The antibody Fv described here covers a largely helical surface of a bacterial PIN-family protein, the putative toxin component of a toxin-antitoxin system. One long helix supplies most of the site, presenting acidic residues at one end, aromatic and aliphatic residues in the middle, and basic residues beyond them. A neighbouring helix and a short stretch of strand complete the surface.

Target sequence: MAKIVIDANVLISAAYGGVPLDAVSRAFSTGEVFLSPSVIEEIDATIRRLSSKIGEEKTGYLLTLWKRFQSHCTILLPREKAAICRDPKDDAYLHLCIAARADFLVTGDKDLLAVHPGSVAVLPVGLKIVTPRRFLELPRNR

Starting design: VH: EVQLLESGGGLVQPGGSLRLSCAASGFTFSSADMNWVRQAPGKGLEWVSSIPRSGNSTYYADSVKGRFTISRDNSKNTLYLQMNSLRAEDTAVYYCAGELIGKLFEVWGQGTTVTVSS VL: DIQMTQSPSSLSASVGDRVTITCRSSQRKYYVINWYQQKPGKAPKLLIFVAIPLQSGVPSRFRGSGSETDFTLTISGLQPEDSATYYCQQEYKFTATFGGGTKVEIK

Structure prediction before any mutation:
């Protein structure tokens, strides 16, 4: 059973269907999805930043969906605080990957995708940092 | 081990009052959003009321708004429903249900029966 | 005042059949749709949260789909234990509305 971390924009994009929804659906049906307090705060902030752009009704929908996602995740408290990426917000996802011993980080963020896990000693050796589309191309039992 | 147990149902006359309780065990009650859902005899499910884990807000179906009050006591791991001005159409089995963070999606009690009849 | 119209109200099918249950929202809005199973004398059980299937204790033969106002639950390869009443539920923040239910009987 794969251990999976999903970034904020993938989760939010899943609300609108398509490849992000397919990737999130596979993650929950084939693996265990993890969150941390720092990642939860980032997702909350991202939804709130969108509220002025998308209106009250769609914001309520995203919050409802996000509530349901949280109920299906395992919450961890990462101990690692190392600076790995240029943007500290991105480090929260990697710290969570360390705590979860994650197999996958599903993201569209170029900074995260540029990280080579084998070159960063603290990251899980088998960690794959992939886009939603790449995640779907991998074998289903992974 | 994870359980919700409703109590306080019974026979009451129209216009009367009842207070339902839901005792929680085997999980962290303070981390659960709690709900009441009812089912009239031979009928479908009807959402009645919700209270988030924060307890800072309460939500009601239009059919019960102003008559029913949901509350929770996290120190006693107990959810409540105060039902006032009862009507015949409130006759139902009342379920409490909890939505938990983590791998437990929902937990439901077995229900308590409320009968509103002259 | 959202209403969920669920159809059919009942159906009878054979083991191995593919059955489809439809739920229609009275408004074109963004709501999370859930599906519940209830067996006689039992509390309801959540089967499907939106388009995301629950793998813990929920067989893969259950599949939800749909968008906007029209939503479906599909059971592929109906089994005797699937005899139950099925409800759709729409959710927005901390409020909810159930459909009227679909009773599934096995021939």
């Amino acid at each position: 059973m794969a251990k999976i971390v999903i970034d904020a924009n993938v989760l939010i994009s899943a609300a609108y269907g398509g490849v992000p929804l397919d990737a999130v659906s596979r993650a929950f049906s084939t693996g265990e999805v993890f969150l941390s307090p720092s990642v939860i705060e980032e997702i909350d902030a991202t939804i709130r930043r969108l509220s002025s752009k998308i209106g009250e009704e769609k914001t309520g929908y995203l919050l409802t969906l996000w509530k349901r996602f949280q109920s299906h995740c395992t919450i961890l408290l990462p101990r690692e605080k190392a600076a790995i990426c240029r943007d500290p917000k991105d480090d929260a996802y990697l710290h969570l990957c360390i705590a979860a011993r994650a197999d996958f980080l599903v993201t569209g963020d170029k900074d995260l995708l540029a990280v080579h896990p084998g070159s960063v000693a603290v990251l899980p050796v088998g960690l794959k940092i992939v886009t939603p589309r790449r995640f779907l191309e991998l074998p289903r039992n992974r | 081990e994870v359980q919700l147990l409703e109590s306080g149902g019974g026979l009451v006359q129209p216009g009367g009052s009842l207070r339902l309780s839901c005792a929680a065990s085997g999980f962290t009650f303070s981390s659960a959003d709690m709900n009441w859902v009812r089912q009239a005899p031979g009928k479908g499910l009807e959402w009645v009321s919700s209270i988030p884990r924060s307890g800072n807000s309460t939500y009601y179906a239009d059919s019960v708004k102003g008559r029913f009050t949901i509350s929770r006591d996290n120190s006693k791991n107990t959810l409540y429903l105060q039902m006032n001005s009862l009507r015949a159409e409130d006759t139902a089995v009342y379920y409490c249900a909890g939505e938990l963070i983590g791998k437990l999606f929902e937990v439901w009690g077995q229900g308590t029966t409320v009968t509103v009849s002259s | 005042d959202i209403q969920m119209t669920q159809s059919p109200s009942s159906l009878s099918a054979s083991v191995g059949d593919r059955v489809t249950i439809t739920c229609r929202s009275s408004q074109r809005k963004y709501y999370v749709i859930n599906w519940y199973q209830q067996k006689p004398g039992k509390a309801p059980k959540l089967l499907i949260f939106v388009a995301i299937p629950l793998q813990s204790g929920v067989p893969s033969r259950f599949r939800g789909s749909g968008s906007e106002t029209d939503f479906t639950l599909t059971i592929s390869g109906l089994q005797p234990e699937d005899s139950a009443t099925y409800y759709c539920q729409q959710e927005y923040k901390f409020t909810a509305t159930f459909g009227g239910g679909t009773k599934v009987e096995i021939k």

Residues are numbered sequentially along each chain, without an antibody numbering scheme. All structures and effects on binding are computed from a model of the interface, and none is measured.

The first variant changes L to I at heavy-chain position 100, V to I at light-chain position 32 and Y to F at light-chain position 92, and is expected to reduce affinity. Both isoleucines keep their predecessors' contacts. The phenylalanine, lacking a hydroxyl, stays against target G60 but loses the hydrogen bonds to the backbone of target E56 and E57, a plausible cause of the decline. The starting design remains the running best.

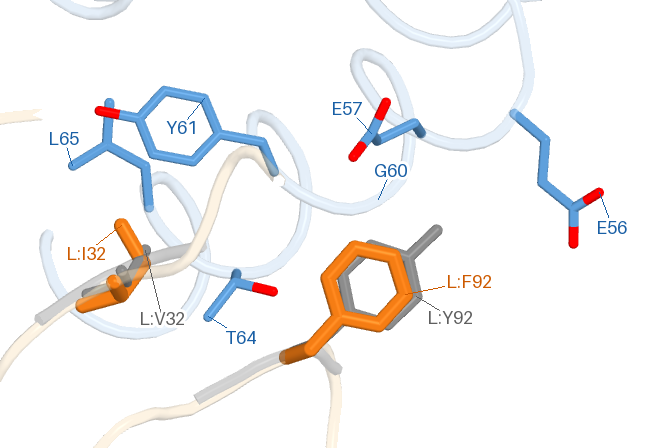
Light-chain Y92F and V32I beside target E56, E57, G60, Y61, T64 and L65, with old side chains gray, new ones orange and target residues blue. Throughout, dashed lines are the polar contacts of just the one model drawn; some don't hold up in repeat predictions, and the text doesn't count them.

Mutating L to M at heavy-chain position 100 and K to L at light-chain position 93 is predicted to boost binding. The methionine only grazes target S71, as its predecessor does. Light-chain L93 retains the contact with target G60 and the backbone hydrogen bond to T64, and also reaches target L63. This pairing of leucines may explain the gain, although it is not tested alone. Both mutations are carried forward.

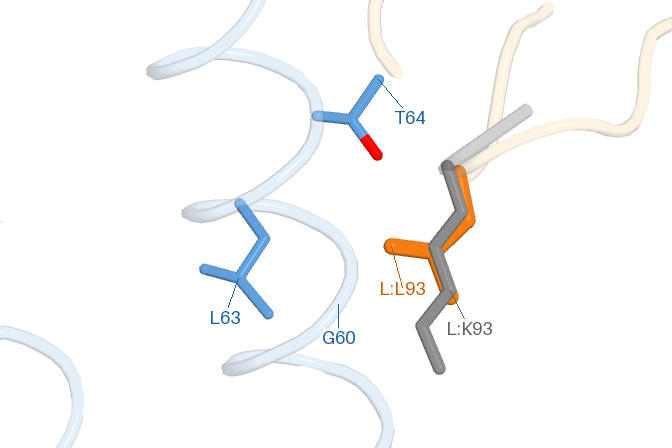
Light-chain K93L with target G60, L63 and T64.

With Y to W at light-chain position 30 and Y to G at light-chain position 92, predicted affinity is far lower. The original tyrosines together cover target E57, K58, G60 and Y61. The variant cannot be placed reliably on the target, so its contacts offer no explanation, and it is discarded.

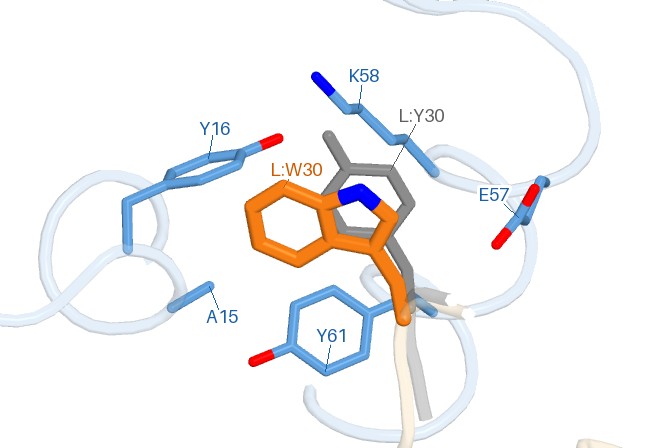
Light-chain Y30W with target A15, Y16, E57, K58 and Y61.

A variant carrying Y to D at light-chain position 31 and Y to A at light-chain position 92 is expected to be a much weaker binder. Position 31 only brushes target Y61 in either form. Alanine at 92, however, gives up the tyrosine's hydrogen bonds and its packing against target E57, G60 and Y61. New contacts elsewhere, including a salt bridge from heavy-chain D33 to target K67, apparently cannot compensate, and neither mutation is kept.

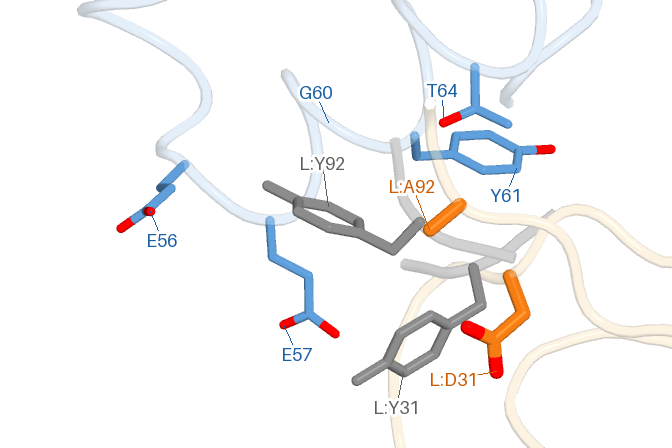
Light-chain Y92A and Y31D with target E56, E57, G60, Y61 and T64.

Combining F to H at heavy-chain position 105, E to D at heavy-chain position 106 and I to A at light-chain position 52 is predicted to be beneficial. The histidine stays against target H72 and adds a hydrogen bond to the backbone of S71, while the shorter aspartate loses a salt bridge to target R68. The alanine withdraws from target L21 and F28, as light-chain F49 gains contact with target F28 and light-chain V50 with target R68 and F69. Either the polar ring or this repacking could be responsible. All three mutations enter the running best.

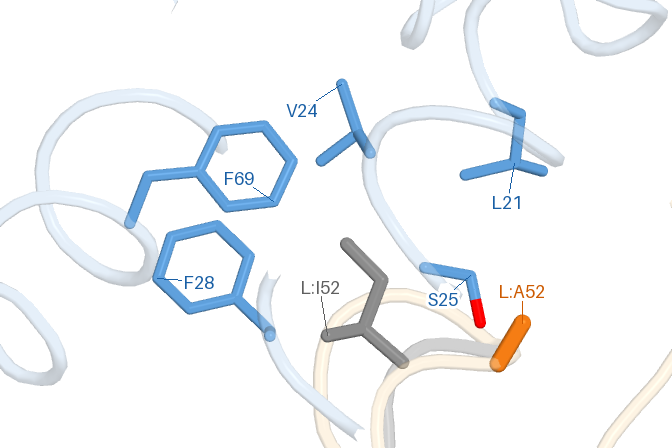
Light-chain I52A with target L21, V24, S25, F28 and F69.

Changing G to S at heavy-chain position 102 and Y to A at light-chain position 92 is predicted to diminish binding. The serine exchanges a backbone hydrogen bond to target Q70 for contact with I75. The alanine again vacates the target surface around E57, G60 and Y61, suggesting that a methyl group is too small for this site. The running best is unchanged.

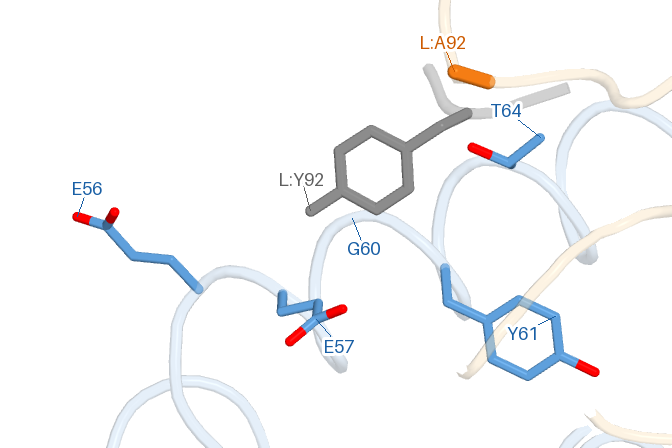
Light-chain Y92A with target E56, E57, G60, Y61 and T64.

The single mutation of P to S at light-chain position 53 is expected to enhance affinity. Proline rests against target S25 and F28, whereas serine only skims these and nearby residues, and heavy-chain hydrogen bonds to target Q70 and S71 disappear. The contacts do not explain the gain, though removing proline's backbone constraint may let CDR-L2 settle more favourably. The serine is retained.

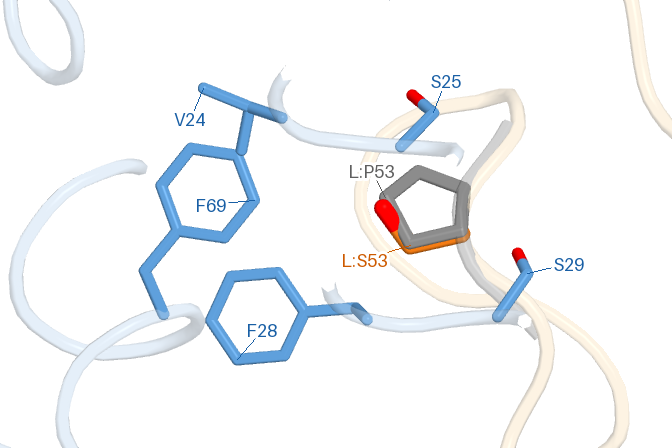
Light-chain P53S with target V24, S25, F28, S29 and F69.

Three heavy-chain mutations, D to H at position 33, G to S at position 102 and L to K at position 104, are together predicted to be neutral. The histidine lies against target K67 and the serine makes only light contacts. The lysine, replacing a leucine with no stable partner, forms a salt bridge with target E32 and a backbone hydrogen bond with S71. The cost of desolvating the charges may offset these additions. None is adopted.

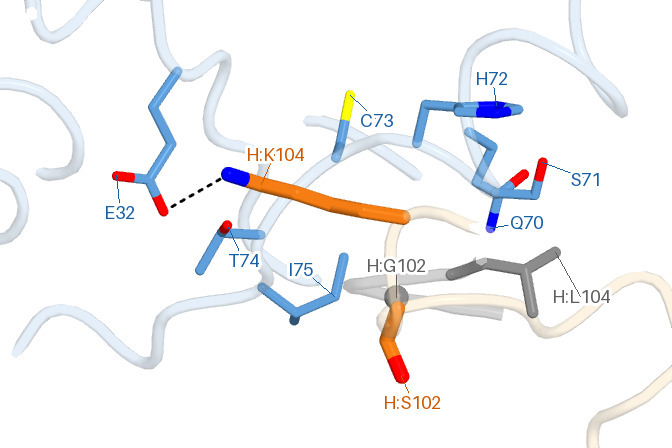
Heavy-chain L104K and G102S with target E32 and Q70 through I75.

Predicted affinity is essentially unchanged by G to S at heavy-chain position 55 with N to G at heavy-chain position 56. Neither CDR-H2 position engages the target consistently, before or after mutation, and the variant is set aside.

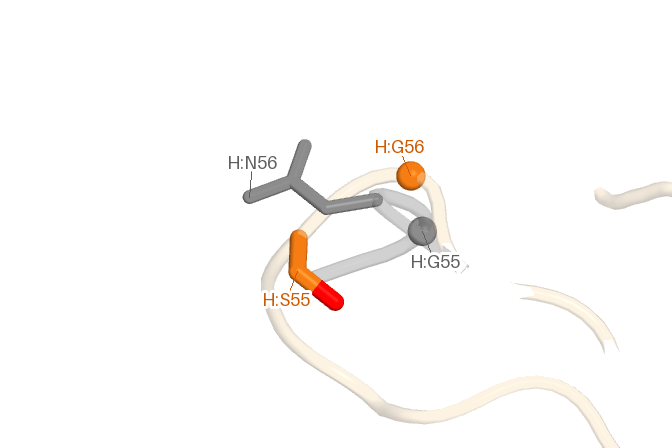
Heavy-chain G55S and N56G, with the earlier binder overlaid on the new pose and no target residue near enough to draw.

Mutating F to Y at light-chain position 94 is predicted to be neutral. Either ring lies against target K67, and the added hydroxyl finds no hydrogen-bonding partner on the target. Phenylalanine stays.

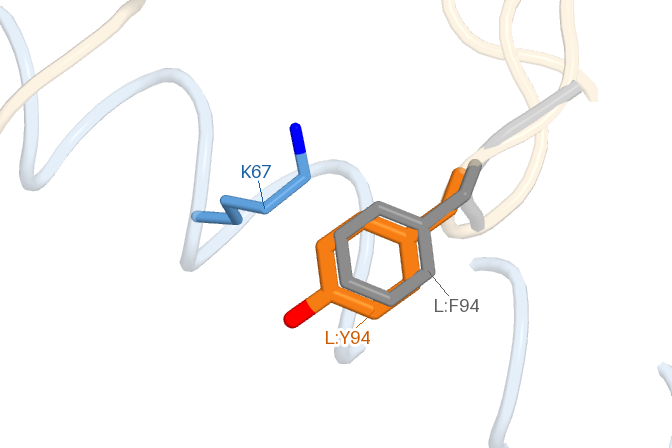
Light-chain F94Y with target K67.

The mutation of L to D at heavy-chain position 104 leaves predicted affinity about the same. Neither residue holds a lasting contact with the target, which probably explains why so different a side chain is tolerated. The running best keeps leucine.

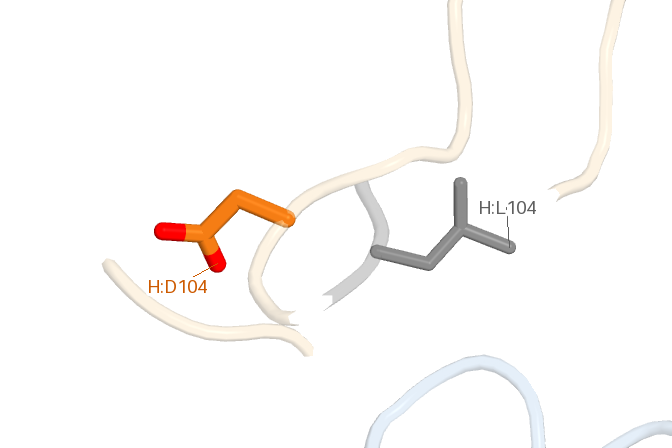
Heavy-chain L104D, with the earlier binder overlaid on the new pose and no target residue near enough to draw.

A light-chain variant with Y to M at position 30, N to Y at position 34 and V to I at position 50 is expected to reduce affinity sharply. Methionine loses the contact with target E57 and the hydrogen bond to K58, and isoleucine loses target F69. The new tyrosine hydrogen-bonds to target R68, but two enlarged side chains may crowd that arginine. The individual effects cannot be separated, and all three mutations are dropped.

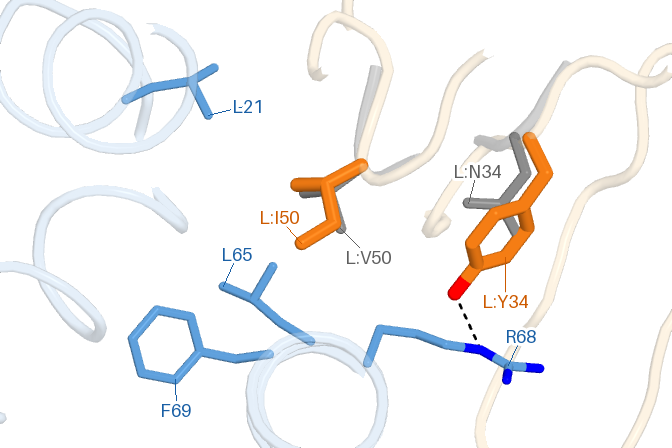
Light-chain V50I and N34Y with target L21, L65, R68 and F69.

Changing V to Y at light-chain position 32 and Y to R at light-chain position 92 is predicted to be strongly deleterious. The new tyrosine reaches the backbone of target A15 but loses T64. Arginine makes only glancing contacts where the old ring lies against target E57, G60 and Y61, and light-chain E91 loses its salt bridge to target K67. A positive charge near the acidic end of the helix seems a poor substitute for close fit, and the variant is rejected.

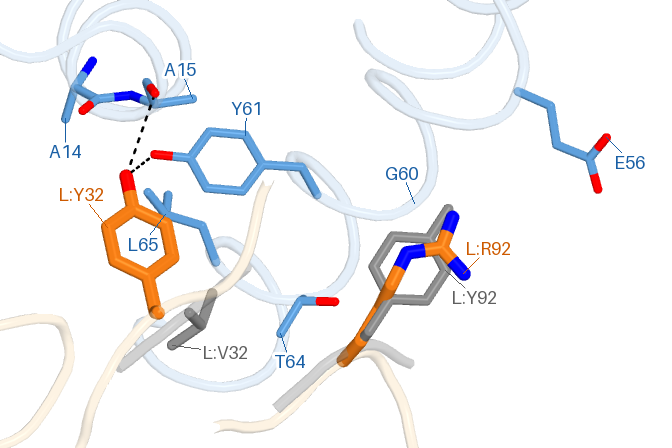
Light-chain Y92R and V32Y with target A15, E56, G60, Y61, T64 and L65.

With Y to K at light-chain position 92 alone, the design is expected to be a weaker binder. Lysine merely grazes target T64, reproducing neither the ring's packing nor its hydrogen bond to the backbone of target E57. This variant isolates the value of the tyrosine, which stays in place.

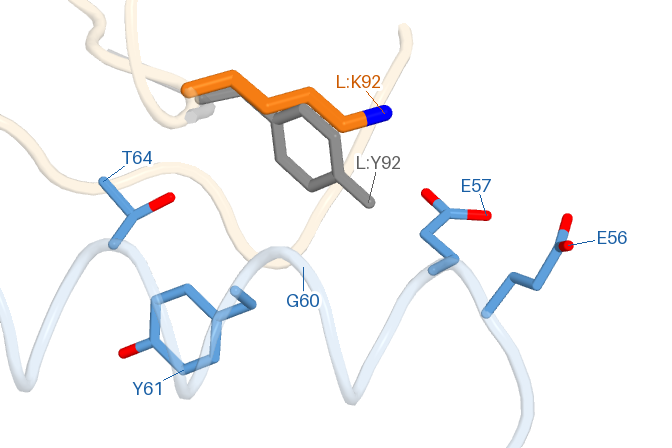
Light-chain Y92K with target E56, E57, G60, Y61 and T64.

Combining G to N at heavy-chain position 102, L to R at heavy-chain position 104 and L to V at light-chain position 93 has little effect on predicted binding. Asparagine hydrogen-bonds to the backbone of target I75 and arginine meets target H72, while the shorter valine no longer reaches target L63. Gains and losses may cancel, and the running best stands.

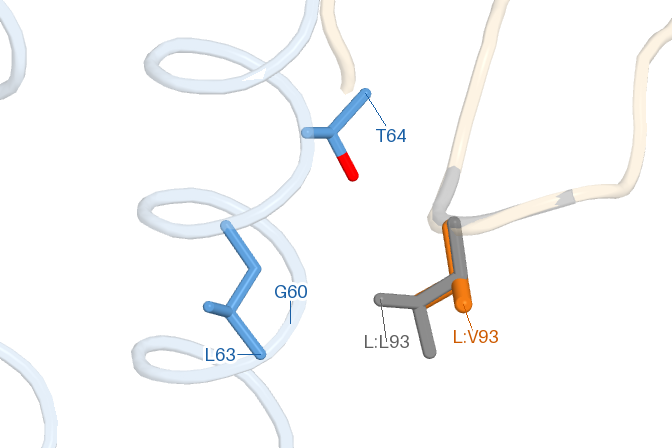
Light-chain L93V with target G60, L63 and T64.

Mutating E to L at heavy-chain position 99 is predicted to be neutral. Glutamate forms salt bridges with target K67 and R68 and a hydrogen bond to S71. Leucine sits against the same residues, so nonpolar contact with the long basic side chains may make up for the lost charge pairing. Glutamate is kept.

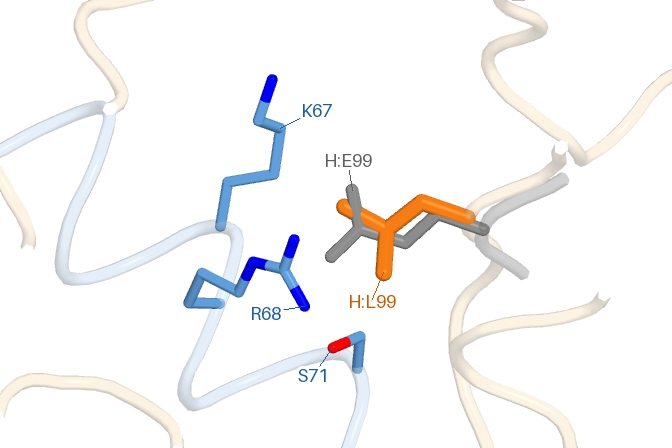
Heavy-chain E99L with target K67, R68 and S71.

With L to D at heavy-chain position 104 and K to G at light-chain position 29, predicted affinity is higher. The aspartate again has no stable partner. Whereas lysine only brushes target E57, glycine makes a backbone hydrogen bond to target Y61, and light-chain Y31 gains contact with target G17, although some other contacts lapse. Because the aspartate alone is predicted to be neutral, glycine probably drives the gain, perhaps by letting CDR-L1 bend closer to the target. Both mutations are retained.

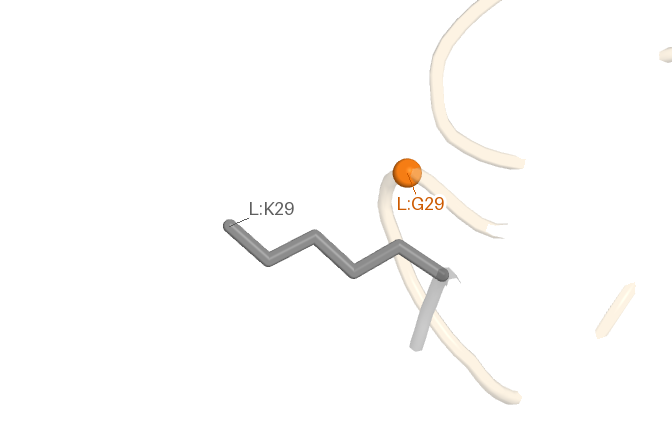
Light-chain K29G, with the earlier binder overlaid on the new pose and no target residue drawn.

This variant is the overall best, with a confidently modelled interface and a predicted affinity far above that of the starting design. It carries heavy-chain M100, D104, H105 and D106, and light-chain G29, A52, S53 and L93.

Final design: VH: EVQLLESGGGLVQPGGSLRLSCAASGFTFSSADMNWVRQAPGKGLEWVSSIPRSGNSTYYADSVKGRFTISRDNSKNTLYLQMNSLRAEDTAVYYCAGEMIGKDHDVWGQGTTVTVSS VL: DIQMTQSPSSLSASVGDRVTITCRSSQRGYYVINWYQQKPGKAPKLLIFVAASLQSGVPSRFRGSGSETDFTLTISGLQPEDSATYYCQQEYLFTATFGGGTKVEIK

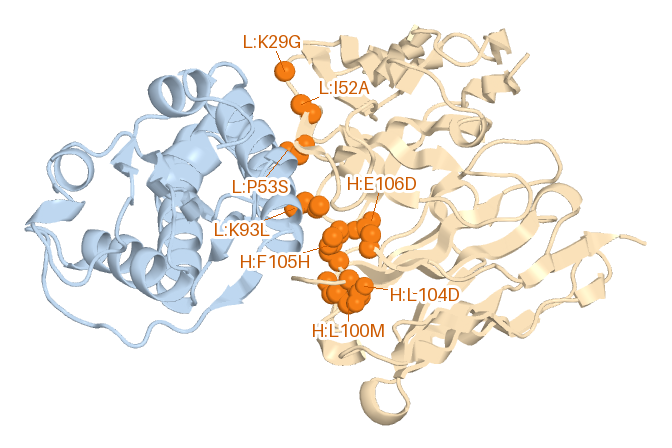
The final complex, with the target pale blue, the binder pale orange and side chains that differ from the start as orange spheres.

The predictions favour a binder whose light chain closely follows the long helix. Light-chain position 92 is best served by tyrosine, whose ring covers target G60 and Y61 while its hydroxyl reaches the E57 backbone. The favoured designs also have a leucine at light-chain 93 that reaches target L63, compact valines at light-chain 32 and 50, and small residues at light-chain 29, 52 and 53. Light-chain Y30 and F49 supply aromatic contacts to target Y61 and to the patch around F28 and F69, respectively.

Heavy-chain D33 and E99 and light-chain E91 pair with the target's basic K67 and R68 patch, although leucine serves equally well at heavy-chain 99. Heavy-chain I101 and H105 cover the region from target Q70 to I75, while heavy-chain positions 55, 56 and 104 appear permissive. The predictions argue against replacing light-chain Y92 and, less certainly because the mutations occur in combination, against replacing light-chain Y30 or Y31 or adding bulk at light-chain positions 32, 34 and 50.